# Mutating a helical minibinder against a response regulator receiver protein

Target, a response regulator receiver protein from Betaproteobacteria: MQIGVDAQRAVENRRVFVIDESEIDRAALQFMLADENETHEFASVQAALEKGEAWPPDLALIGTSVTGKGGAALLHRLRATWPGIKILVVSETADIAGIAAAKAAGADDALARPFKLETVRRKVDRLLGRPVELRISVVER

Starting binder, 74 residues: SREEEKAEIKKELLEAFKIHKGIWREIRKIRRQLRAGGGEDRERRRRRLREKLPENAPISAYILYLLDRLDALQ

The starting site was a largely nonpolar helical surface of the target, comprising Ile24, Ala27, Ala28, Phe31 and Ala34, with charged residues around it. Both binder helices converged on target Phe31, the first through Phe17 and His20 and the second through Ser60, Ile63, Leu64 and Leu67. Each variant was made from the best design so far, called the template, and compared with it. All structures and binding effects here were computed, and only experiments could confirm them.

## 1. E8R

E8R left predicted affinity essentially unchanged. Binder position 8, in the first helix, made no persistent target contact as either glutamate or arginine. The pose shifted, but the reversed charge had no evident partner to attract or repel. The starting design remained the template.

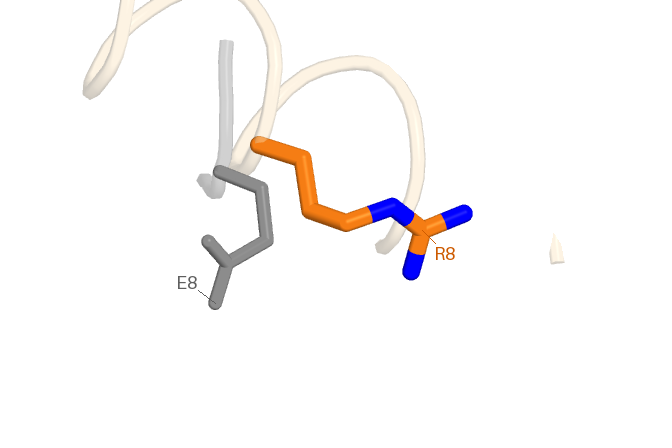
E8R, with no target residue near enough to draw; close-ups show the old side chain in gray, the new one in orange and target residues in blue. Each close-up shows one of several predicted models, with close polar atoms joined by dashes; the text goes by what most predictions agree on, which may be fewer bonds.

## 2. R28T

R28T produced neither a predicted gain nor a loss. Binder Arg28, farther along the first helix, had only grazed target Glu38 and Thr39, while the shorter threonine packed against Glu38. In the shifted pose, binder Trp24 traded packing on target Asp35 for Thr39, binder Asn56 hydrogen-bonded to Asp35, and binder Leu64 reached target Ile3. This rearrangement brought no net benefit, and Arg28 was retained.

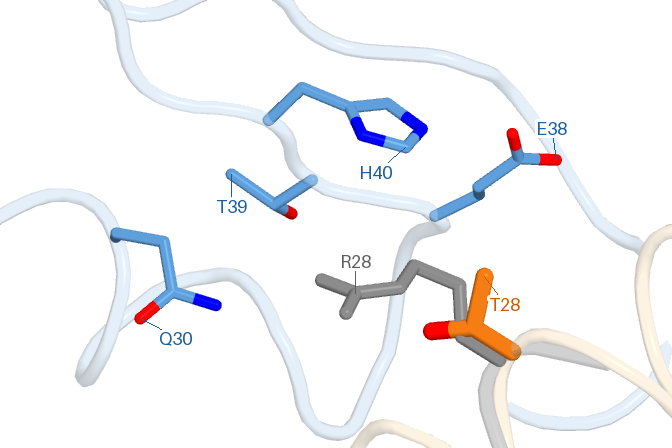
R28T with target Gln30, Glu38, Thr39 and His40.

## 3. R31Y

R31Y increased predicted affinity. Binder Arg31, in the first helix, had made only glancing contact with target Asp35. The pose shifted, and Tyr31 packed against Ala10 and Val11, on a helix near the target's N terminus. An aromatic ring offers a broad, fairly rigid face to small nonpolar side chains, which probably suited this patch better than a flexible, charged arginine. This variant became the template.

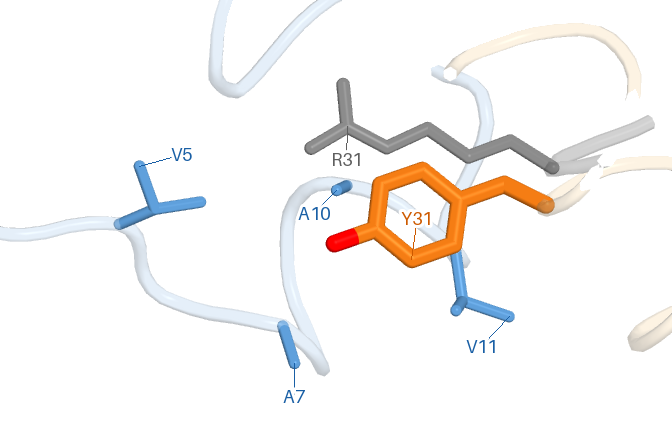
R31Y with target Val5, Ala7, Ala10 and Val11, the old binder superimposed on the new pose.

## 4. R28H

R28H caused a large predicted loss. In the new template, binder Arg28 lay lightly against target Ala34, Asn37 and Glu38; with histidine, no reliable binding pose emerged. Histidine is shorter and usually neutral, so reach or charge may have mattered, but such faint contacts did not account for the size of the effect. The mutation was discarded.

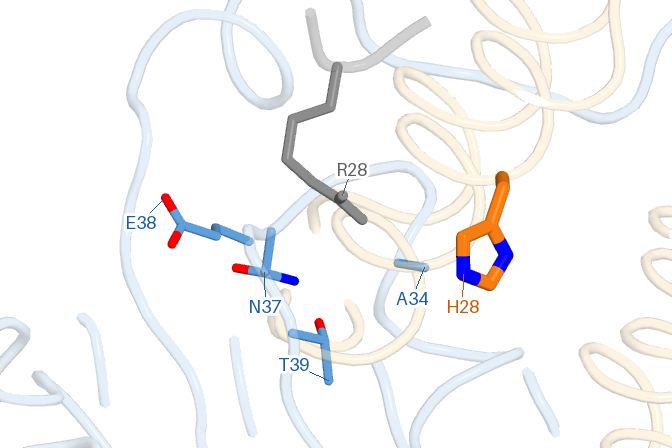
R28H in a superposition, with target Ala34, Asn37, Glu38 and Thr39.

## 5. K10E

Predicted affinity fell sharply with K10E. Binder Lys10, early in the first helix, had packed against target Ile24, and the glutamate variant could not be placed on the target with confidence. Lysine has a longer hydrocarbon stem for such packing, and a negative charge may also have been unwelcome near target Glu23. The template kept Lys10.

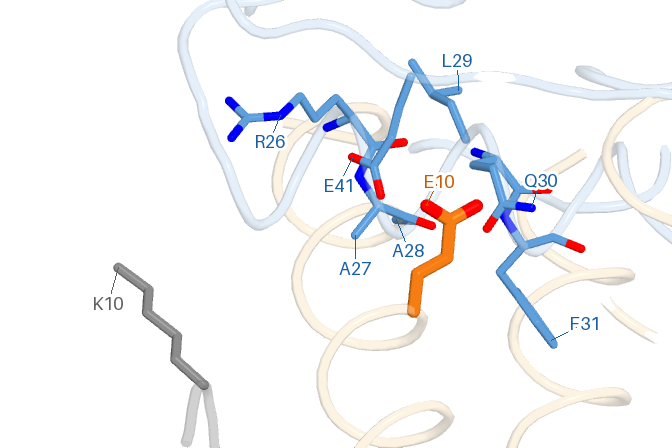
K10E in a superposition, with target residues including Arg26, Ala27, Gln30 and Phe31.

## 6. G38A

G38A gave a large predicted loss. Binder Gly38 sat in the loop between the helices and had no lasting contact with the target, yet the alanine variant lacked a dependable pose. Contacts therefore offered no explanation. Glycine can adopt backbone angles that are costly for other residues, and the turn may have needed that freedom. Gly38 stayed.

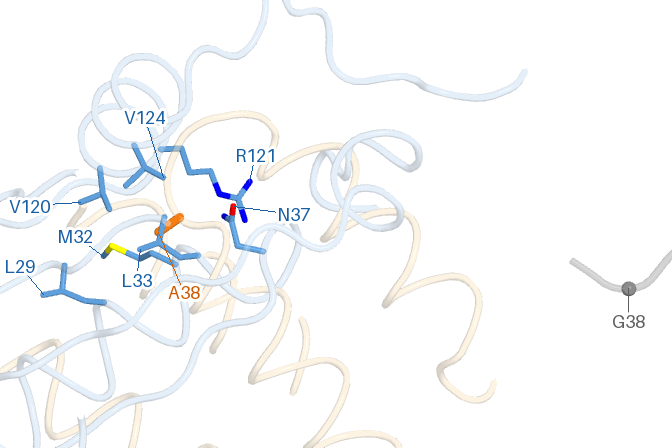
G38A in a superposition, with target residues including Leu29, Met32, Leu33 and Val120.

## 7. H20E

H20E greatly decreased predicted affinity. Binder His20, in the first helix, had done two jobs, packing against target Phe31 and hydrogen-bonding to target Asp35. With glutamate, the modelled binding mode became uncertain. The mutation removed a ring and would have set one carboxylate beside another, a plausible source of repulsion. It was not carried forward.

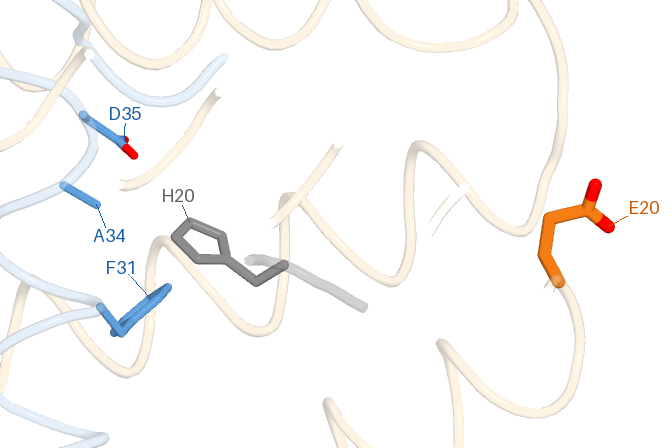
H20E in a superposition, with target Phe31, Ala34 and Asp35.

## 8. L67R

A large predicted loss followed L67R. Binder Leu67, in the second helix, had covered target Ala28 and Phe31, whereas the arginine variant found no well-defined pose. Burying a charged group on a nonpolar surface sacrifices its interactions with water, which was a likely cost here. This template had also lost its pose after very different mutations, however, so it may have been generally fragile. Leu67 was retained.

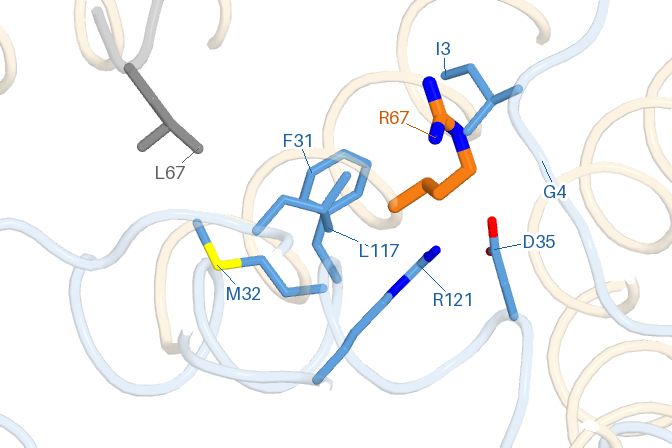
L67R in a superposition, with target residues including Phe31, Met32, Asp35 and Leu117.

## 9. A57L

A57L had no appreciable effect on predicted affinity. Binder Ala57, in the second helix, had brushed target Gln2 and Ile3, and the larger leucine formed no consistent contact. Extra hydrophobic surface helps binding mainly when something buries it, and the target's N-terminal segment apparently did not. The template was unchanged.

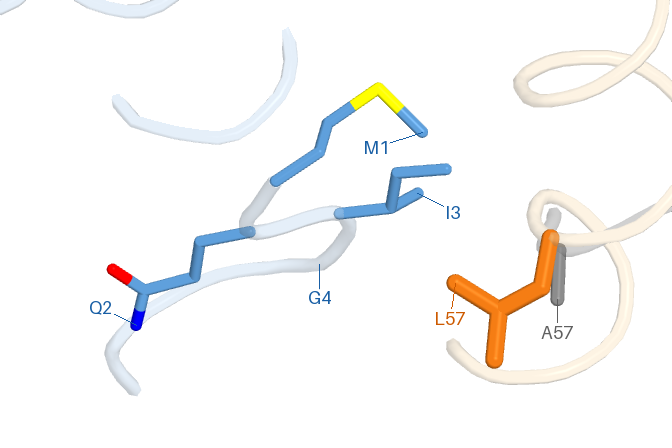
A57L with target Met1, Gln2, Ile3 and Gly4.

## 10. W24A

W24A produced a large predicted gain. Binder Trp24, in the first helix, had packed against target Ala34 and Asp35 and hydrogen-bonded to Asp35. Alanine kept only the Ala34 contact, but its neighbors gained: binder Arg28 now packed against target Ala10 and Asn37, and binder Tyr31 reached target Val5.

The bulky indole had probably prevented this stretch of helix from settling against the target. A residue could thus make respectable contacts of its own while apparently costing its neighbors better ones. This variant, R31Y+W24A, became the template.

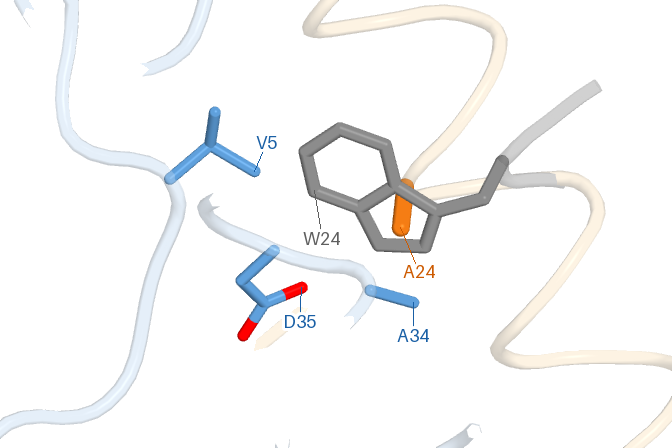
W24A with target Val5, Ala34 and Asp35.

## 11. I63M

I63M lowered predicted affinity markedly. Binder Ile63, in the second helix, had packed against target Phe31, and the methionine variant yielded no trustworthy pose. Both side chains are nonpolar and similar in volume, but isoleucine is branched and compact while methionine is long and flexible. Shape therefore seemed to matter beside Phe31, and the template kept Ile63.

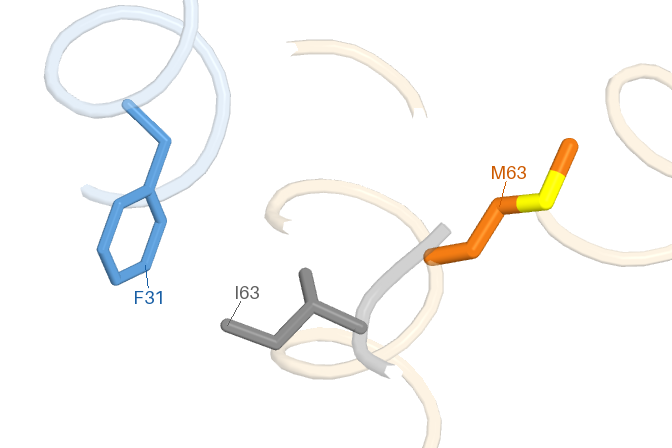
I63M with target Phe31.

## 12. D68Q

D68Q was neutral for predicted affinity. Binder Asp68, in the second helix, had formed a salt bridge with target Lys116 in the starting design but now scarcely reached it. Glutamine made no regular contact, so there had apparently been little left to lose. Elsewhere, binder Arg28 gained packing on target Glu38 and gave up its hydrogen bond to the Asn37 backbone. The mutation was not kept.

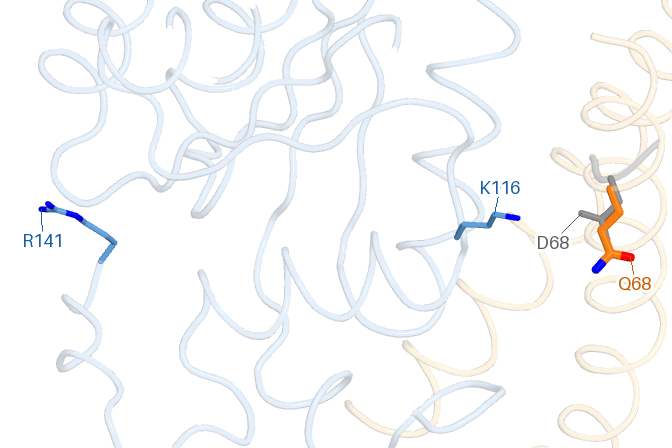
D68Q with target Lys116 and Arg141.

## 13. R28H

R28H, now on the R31Y+W24A template, gave a large predicted loss. Binder Arg28 had packed against target Ala10 and Asn37 and hydrogen-bonded to the backbone of Ala34 and Asn37. Histidine preserved those hydrogen bonds and the Asn37 packing, but not the contact with Ala10.

Packing also disappeared between binder Lys21 and target Gln30, binder Ala24 and target Ala34, and binder Tyr31 and target Val5. The shorter ring may have satisfied the same backbone groups only by unseating the surrounding helix. Arg28 remained in place.

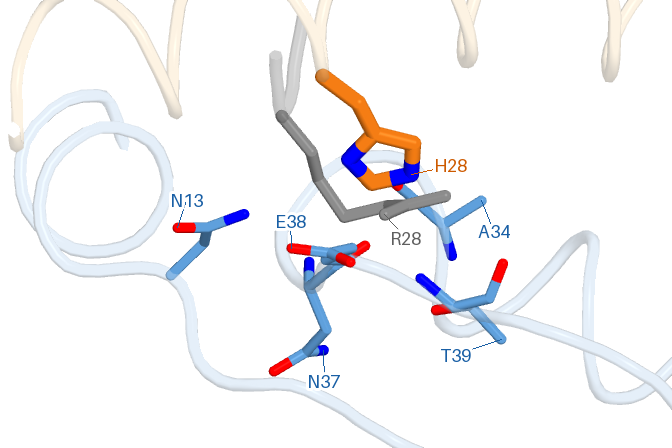
R28H with target Asn13, Ala34, Asn37, Glu38 and Thr39, the old binder superimposed on the new pose.

## 14. K10R

Predicted affinity held steady with K10R. Arginine at binder position 10 packed against target Ile24 as lysine had, and binder Leu64 gained a contact with target Ile3. Together with K10E, tested on an earlier template, this suggested that the position suited a long, positively charged side chain. With no advantage to arginine, Lys10 was kept.

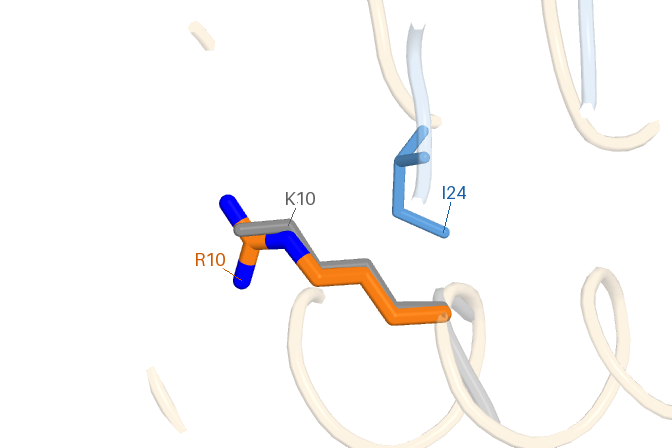
K10R with target Ile24.

## 15. F17V

F17V made little difference to predicted affinity. Binder Phe17, in the first helix, had packed against target Ala27, Ala28 and Phe31. Valine retained Ala27 and Phe31 but lost Ala28, and binder Lys21 lost its packing on target Gln30. A smaller nonpolar side chain was apparently enough, perhaps because binder Leu67 also covered Ala28. The template stayed as it was.

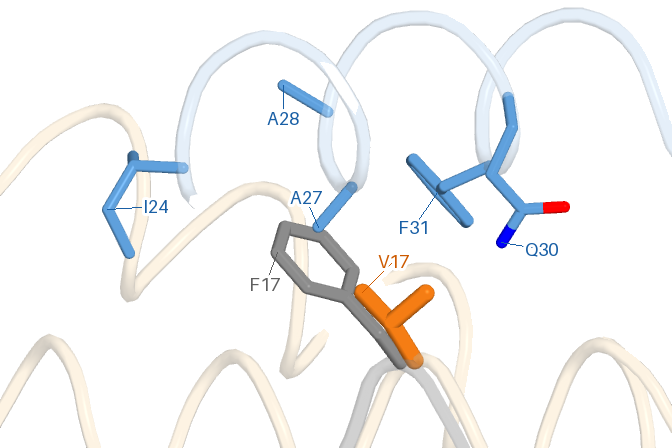
F17V with target Ile24, Ala27, Ala28, Gln30 and Phe31.

## 16. R28T

R28T on the R31Y+W24A template sharply decreased predicted affinity. Threonine packed against target Glu38 but replaced none of binder Arg28's packing or backbone hydrogen bonds at Ala10, Ala34 and Asn37. Binder Ala24 lost target Ala34, and binder Arg32 exchanged packing on target Asn13 for a salt bridge with Glu38.

The same mutation had been neutral in the starting design, where Arg28 was hardly engaged. Its cost evidently depended on what the rest of the binder allowed arginine to do. The variant was set aside.

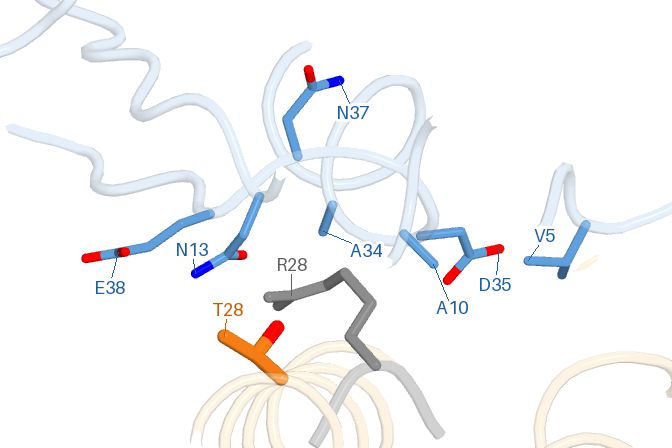
R28T with target residues including Ala10, Asn13, Ala34, Asn37 and Glu38.

## The best design and the target's preferences

The best design was R31Y+W24A, with a confidently modelled interface and a large predicted gain over the starting binder.

Final sequence: SREEEKAEIKKELLEAFKIHKGIAREIRKIYRQLRAGGGEDRERRRRRLREKLPENAPISAYILYLLDRLDALQ

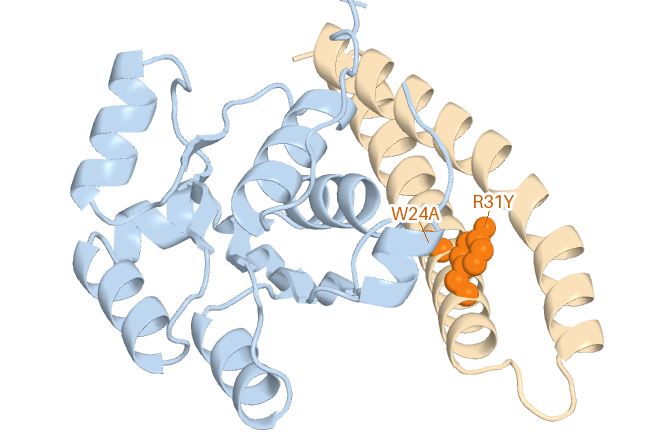
The final complex, with the target in pale blue, the binder in pale orange and the side chains changed from the start as orange spheres.

The predictions favored a closely fitted, largely nonpolar cover for target Phe31, supplied by binder Phe17, His20, Ser60, Ile63, Leu64 and Leu67. Position 17 tolerated valine, whereas position 63 preferred isoleucine to methionine. His20 added a hydrogen bond to target Asp35, and either lysine or arginine at binder position 10 served beside target Ile24.

Farther along the binder's first helix, the predictions favored a small residue at 24 against target Ala34, a long arginine at 28 spanning target Ala10 and the Ala34 and Asn37 backbone, and tyrosine at 31 over target Val5, Ala7 and Ala10. The mutations tried at binder positions 8, 57 and 68 offered no benefit. The choices to avoid, by these calculations, were glutamate at 10 or 20, tryptophan at 24, a shorter side chain at 28 once arginine was engaged, arginine at 67, and alanine in place of the loop's Gly38.